# Designing a minibinder for PatD

The target is heterocyst frequency control protein PatD from Gloeothece, possibly a single domain of it.

Target sequence: MLPKSVRQAYHSLLKTLLILQQHLEAKEPDVTGLQAIFEEIEQIFAAKILPLTSLEAPLELPERWQSIQTEIHRDWRLLRTDFLFWRTSSQRATAKTRLTLLKSRLARLIDYCQILDGEDKNTGVD

Starting binder: QEERREELLEEAEEFYEQFDRFFDNYLRRRMNGPPSPEQRRQLRERARNFDRYLEEIAEELERQ

Computed backbone of the complex, before any changes:
Amino acid sequence: MLPKSVRQAYHSLLKTLLILQQHLEAKEPDVTGLQAIFEEIEQIFAAKILPLTSLEAPLELPERWQSIQTEIHRDWRLLRTDFLFWRTSSQRATAKTRLTLLKSRLARLIDYCQILDGEDKNTGVD
Amino acid sequence: QEERREELLEEAEEFYEQFDRFFDNYLRRRMNGPPSPEQRRQLRERARNFDRYLEEIAEELERQ
């Protein structure tokens, strides 16, 4: 079982990632609005994630949880890069492809955060 | 200017792929046992270098 402080930190991250997902699914995503959300996530990472679950601060957690945290740190960094590539694209076809990749990466990151938050999204019986 | 922008994006793409591959290899190796202290340190260094590099690239691209 994850410590409460760790769960609370990833819950904060998850809530903001879900807001980001909503904005990315809009008809015409607003780059300025998206940038503000990315900055908020960056602040959550710096203030709540890195100090408690960073690669530098060892947690006495089972192997499974440590691996999931590593995936989250990887996916967040790649997501930031995907956003940079998308918002700096000059060609329509390239931008469309990069937006698709951005959405896919975000969905993966959300899935990992949901596992750490302790929510069972697919609590199908059996 | 346009040539420099394209060079920065190409460089960023290579760095992106190297970072992704490094983390993927690290995660695959954990299936063979917990990572050593040195492997953990290498992961932390790679992550810090990535953050610094991305910040520099983003700033330069915004100037273009």

Every structure and every effect on binding described here is predicted by computer, not measured.

## R5->N/Y26->Q

On the binder's first helix, R5 hydrogen-bonds to the backbone of target T88, and Y26 rests against target T70. What happens with R5->N/Y26->Q?

The design comes out far behind the start in the prediction. Neither new side chain keeps a lasting hold on the target, and binder R30 loses its salt bridge to target E63. Asparagine probably lacks arginine's reach, and glutamine lacks tyrosine's broad face, though either loss could dominate.

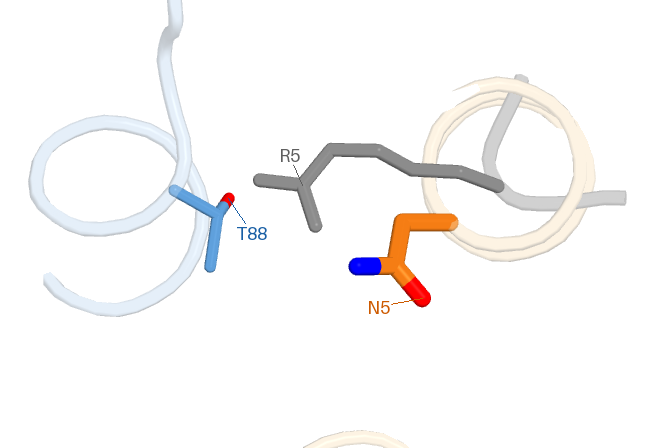
R5->N near target T88, with the old side chain gray, the new one orange and target residues blue. Here and below, any dashes link polar atoms that lie close in one sampled model; a bond that most other predictions lack is treated as absent in the text.

## D51->E/L61->H

On the binder's second helix, D51 forms salt bridges with target R77 and R80, while L61 lies against target L84 and T88. How does D51->E/L61->H fare?

By the score it is far inferior to the start. The binder cannot be placed reliably, so its new contacts are unknown. A longer acid may fit the two arginines poorly, or a polar ring may not suit the leucine's hydrophobic contact.

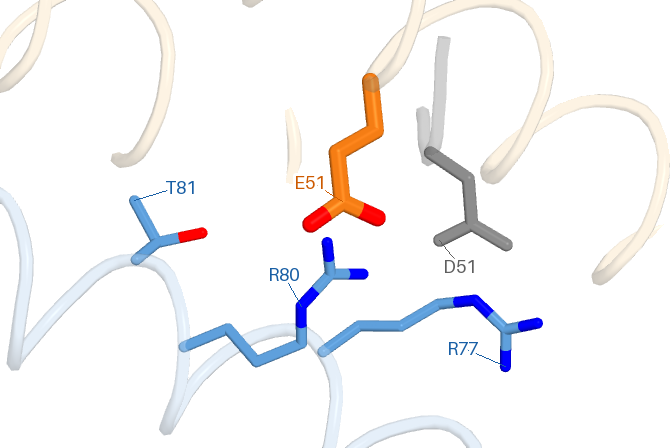
D51->E overlaid on the earlier design's pose, with target R77, R80 and T81.

## D20->S/L27->I

Binder D20 pairs with target R74 and touches L78, and binder L27 covers target S67, T70 and E71. What does D20->S/L27->I do?

It falls far behind in the prediction. Serine still touches L78 but offers R74 only a hydrogen bond, and isoleucine no longer reaches S67. Both the lost charge pairing and the altered shape are plausible costs.

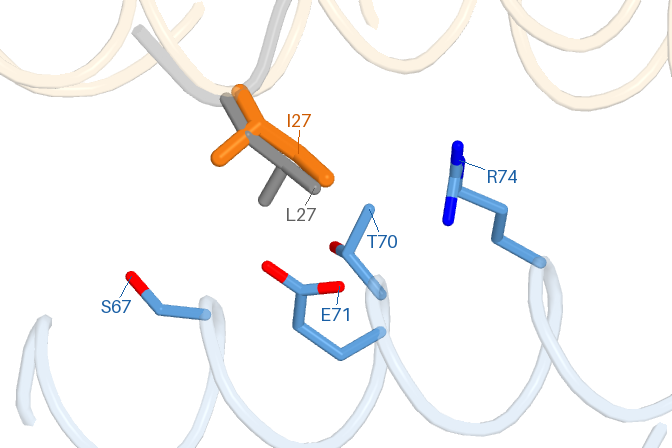
L27->I with target S67, T70, E71 and R74.

## R44->L/L54->Q

In the second helix, binder R44 lies along target L55 and E56, and binder L54 meets target R80 and T81. Where does R44->L/L54->Q land?

This design is inferior to the start by the score. Leucine at 44 keeps only L55, while glutamine hydrogen-bonds to R80, T81 and the backbone of R77. Those bonds may not repay the cost of taking a polar group out of water.

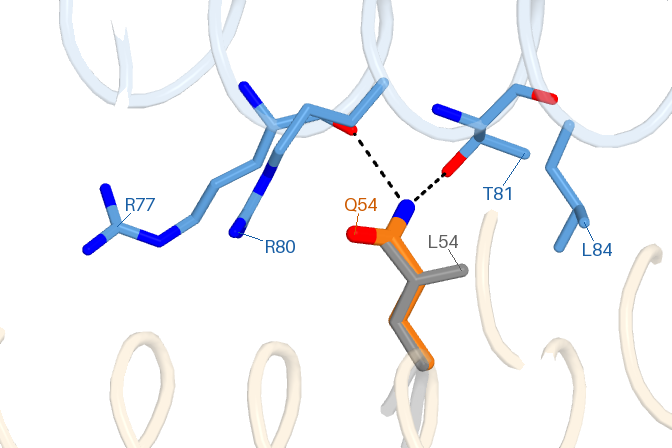
L54->Q among target R77, R80, T81 and L84.

## R30->L/R44->K

Binder R30 makes a salt bridge with target E63 and hydrogen bonds with Q66 and S67, and binder R44 leans on target L55 and E56. What follows from R30->L/R44->K?

The prediction puts it about level with the start, which remains the best design so far. Leucine touches only S67, and lysine just grazes L55 and E56. The polar network around R30 seems worth little, perhaps because water can satisfy the same groups.

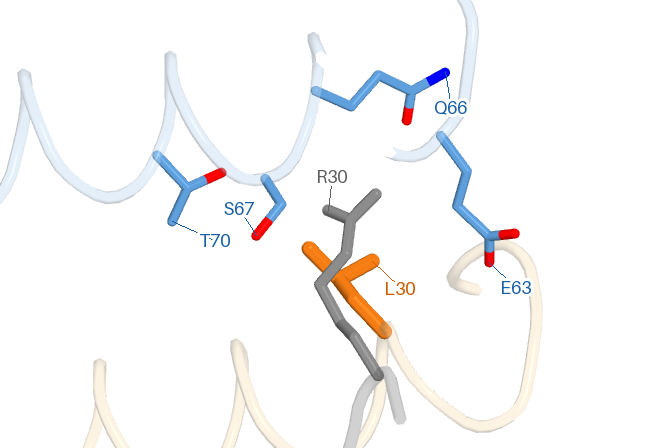
R30->L beside target E63, Q66, S67 and T70.

## D24->N/P34->D

Binder D24 forms a salt bridge with target R74, and P34, in the binder's loop, brushes target E63. How does D24->N/P34->D compare?

It comes out behind in the prediction. Asparagine holds R74 with only a hydrogen bond, aspartate at 34 finds no regular partner, and binder R30 loses its salt bridge to E63. As at position 20, removing an acid beside R74 may hurt, although the loop swap could also contribute.

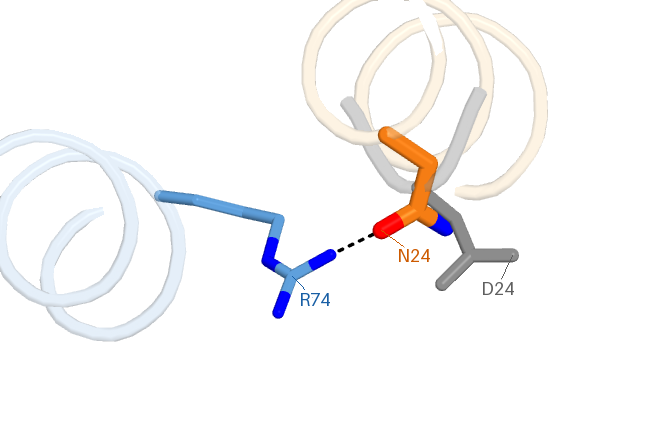
D24->N facing target R74.

## R48->N/F50->E

Binder R48 pairs with target E56, and the ring of binder F50 sits against target R77. What comes of R48->N/F50->E?

The score rates it far inferior, and no trustworthy arrangement of the complex emerges. Glutamate might seem a natural partner for R77, but losing the ring may weaken both the interface and the packing between the binder's helices. The E56 partner is removed too, so the cause is uncertain.

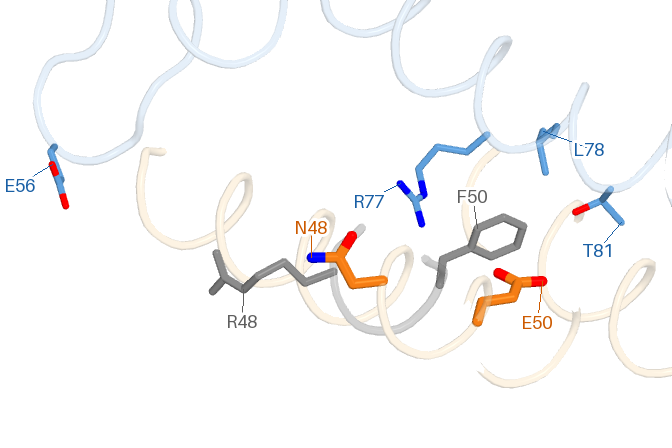
R48->N/F50->E with target E56, R77, L78 and T81.

## L9->F/F50->M

Binder L9 rests on target F85, and binder F50 on target R77. What is the effect of L9->F/F50->M?

The design lands behind the start in the prediction. Phenylalanine at 9 reaches T88 as well as F85, and methionine still touches R77. The contacts do not explain the decline, though a flexible chain may stand in poorly for the ring at 50.

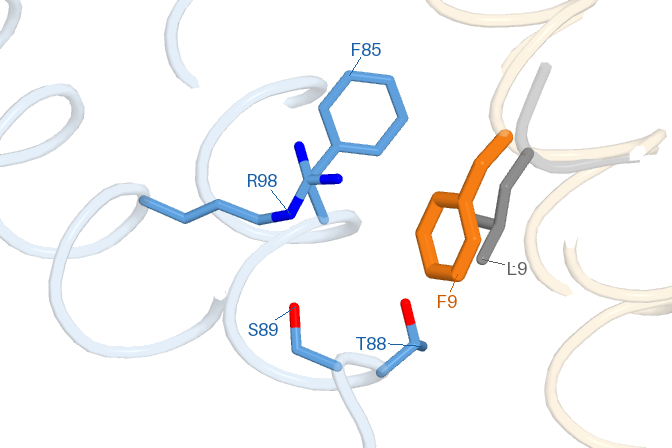
L9->F near target F85, T88, S89 and R98.

## E13->A/R30->T

In the first helix, binder E13 lies against target F85, and binder R30 bonds to target E63, Q66 and S67. How does E13->A/R30->T turn out?

It comes out ahead in the prediction and becomes the best design so far, so both swaps carry forward. Alanine only skims F85, threonine has no persistent target contact, and the backbone of binder D20 gains a hydrogen bond to target R74. Removing a charge beside F85 may help, as may alanine's preference for helices, but neither swap is tested alone.

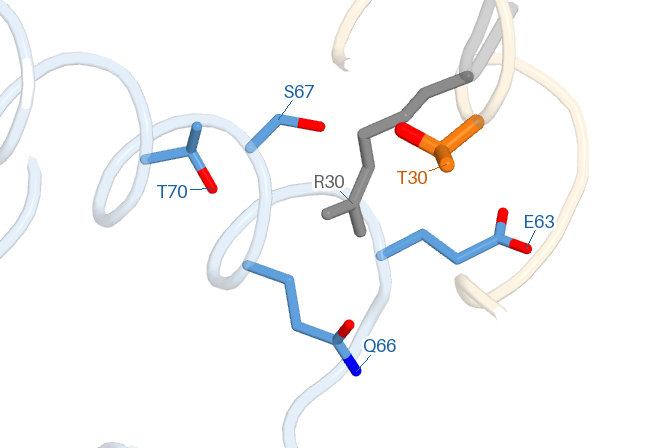
R30->T with target E63, Q66, S67 and T70.

## P34->R/A47->W

Binder P34 now rests against target E63, and the small A47 in the binder's second helix sits against target R77. What about P34->R/A47->W?

This design is far inferior by the score to the best design so far. Tryptophan touches target T53, H73 and R77, arginine makes only glancing contact with E63 and Q66, and the backbone bond from binder D20 to R74 disappears. The large ring may crowd a close-fitting spot, or the loop may miss proline's stiffness.

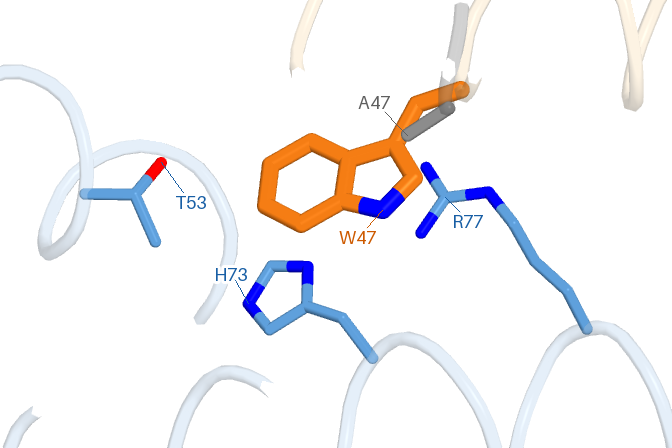
A47->W beside target T53, H73 and R77.

## L9->H/N32->Q

Binder L9 contacts target F85, while binder N32, late in the first helix, just brushes target E63. What does L9->H/N32->Q bring?

The score finds it superior, and it takes over as the best design so far. Histidine keeps F85 and adds contacts and hydrogen bonds with target T88 and R98, while glutamine has no stable partner on the target. A ring that can also hydrogen-bond, unlike the phenylalanine tried earlier, plausibly suits this partly polar patch, though the swap at 32 may share the credit.

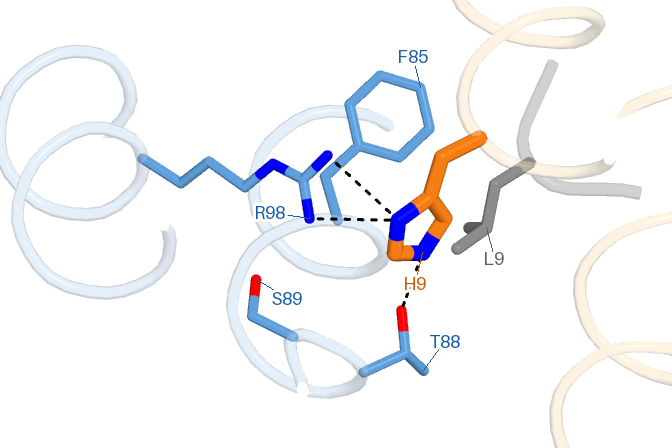
L9->H with target F85, T88, S89 and R98.

## Y26->R/A47->K

Binder Y26 leans on target T70, and binder A47 on target R77. How does the prediction treat Y26->R/A47->K?

It places the design far behind the best design so far, with no dependable position for the binder. Lysine would bring a positive charge close to R77, and arginine removes the ring beside T70. Either could be responsible.

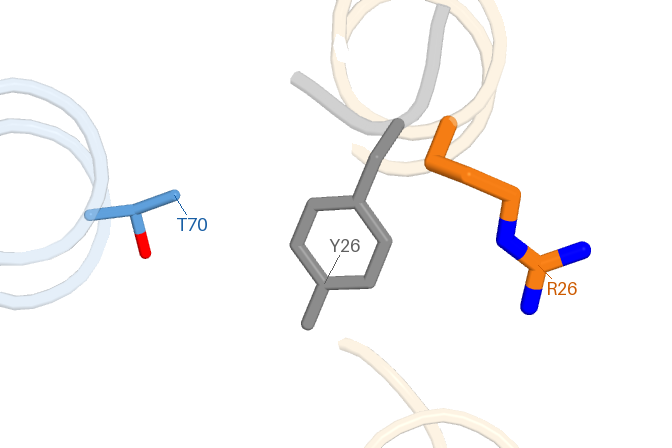
Y26->R near target T70.

## F50->Y/L54->I

Binder F50 touches target R77, and binder L54, a helical turn later, touches target R80 and T81. What happens with F50->Y/L54->I?

The pair comes out ahead in the prediction, and both swaps join the best design so far. Tyrosine keeps the R77 contact and adds a hydrogen bond to T81, while isoleucine only lightly meets T81 and L84. Keeping the ring while adding a hydroxyl is a likely benefit, but it cannot be separated from the change at 54.

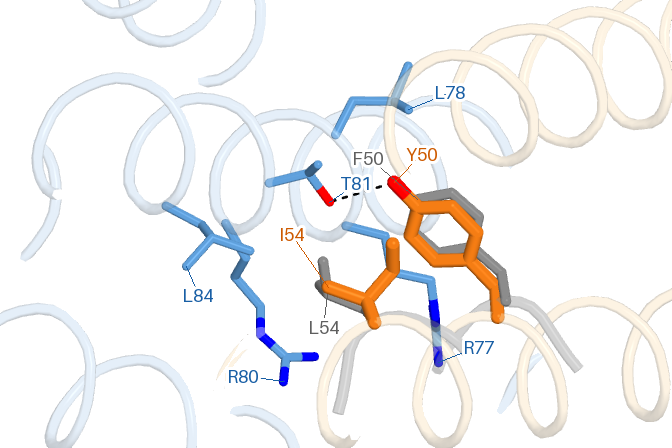
F50->Y/L54->I among target R77, L78, R80, T81 and L84.

## R5->Y/A13->P

Binder R5 bonds to the backbone of target T88, and binder A13 skims target F85. How does R5->Y/A13->P do?

By the score it is far inferior to the best design so far. Tyrosine hydrogen-bonds to the backbone of target T88, S89 and S90, and proline faintly touches target R98. Proline cannot donate a helix's backbone hydrogen bond, so disruption of the first helix may outweigh the added contacts. Tyrosine's own effect remains unknown.

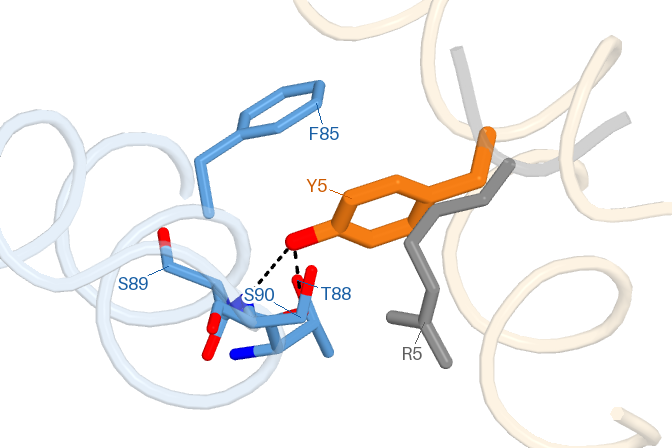
R5->Y with target F85, T88, S89 and S90.

## A12->L/R44->L

Binder A12 sits against target F85, and binder R44 now lies on target L52. What does A12->L/R44->L change?

In the prediction it is roughly even with the best design so far, and neither swap is kept. Leucine at 12 spreads over target T81, L84 and F85, while leucine at 44 contacts L55 instead of L52. There seems to be room at 12, but the extra contact brings no net gain in this pairing.

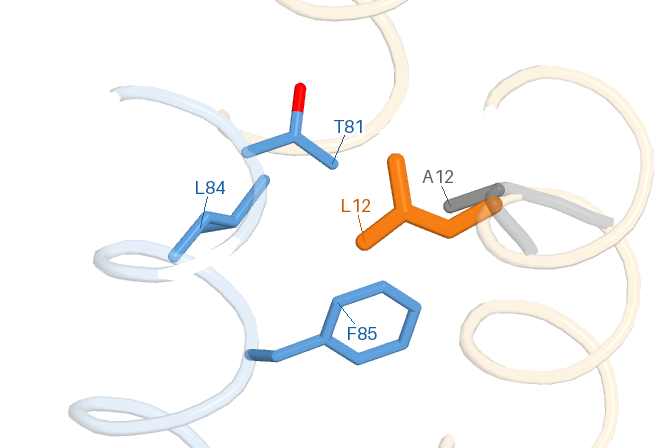
A12->L against target T81, L84 and F85.

## P34->G/A47->D

Binder P34 now has no consistent target contact, and binder A47 still touches target R77. What results from P34->G/A47->D?

The design comes out behind the best design so far in the prediction. Aspartate forms a salt bridge with R77, and the backbones of binder G33 and G34 hydrogen-bond to target E63. These gains may be offset by a floppier loop or by aspartate's poor fit in a helix.

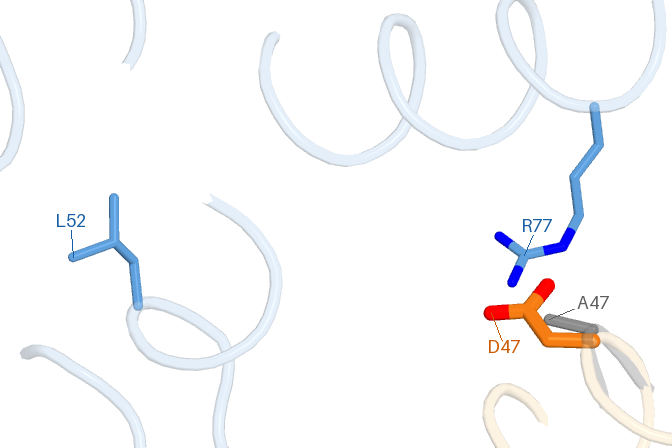
A47->D near target L52 and R77.

## Which design is best overall?

It is the one carrying L9->H/E13->A/R30->T/N32->Q/F50->Y/L54->I, which comes out far ahead of the start and has a confidently predicted interface.

Its sequence is: QEERREELHEEAAEFYEQFDRFFDNYLRRTMQGPPSPEQRRQLRERARNYDRYIEEIAEELERQ

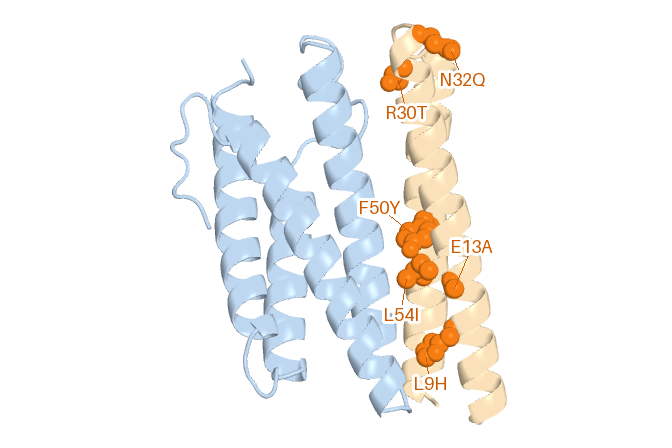
The whole final complex, with the target pale blue, the binder pale orange and the side chains that differ from the start as orange spheres.

## What does PatD want from a binder?

The predictions favor acids facing the target's arginines: binder D20 and D24 at R74, D51 at R77 and R80, and E62 at R87. They also favor aromatic and hydrophobic cover along the same target helix. Binder F19, F23, Y26 and L27 span the stretch from target S67 to L78, while binder A12, A58 and L61 meet target L84, F85 and T88.

Rings that can hydrogen-bond appear well suited to three places. Binder H9 touches target F85 and bonds to T88, Y16 bonds to target D82 and R105, and Y50 lies on target R77 while bonding to T81. Binder R5 also reaches the backbone of T88. Some of these positions, including 16, 19 and 23, are never varied, so their roles rest on modelled contacts alone.

Because swaps come in pairs, the cautions are tentative. The predictions favor keeping alanine at binder position 47, proline at 34, rings at 26 and 50, and a hydrophobic side chain at 54. They disfavor neutralizing the acids beside target R74 or putting proline within the first helix. Arginine at binder position 30 appears dispensable, and extra contacts alone do not reliably improve predicted binding.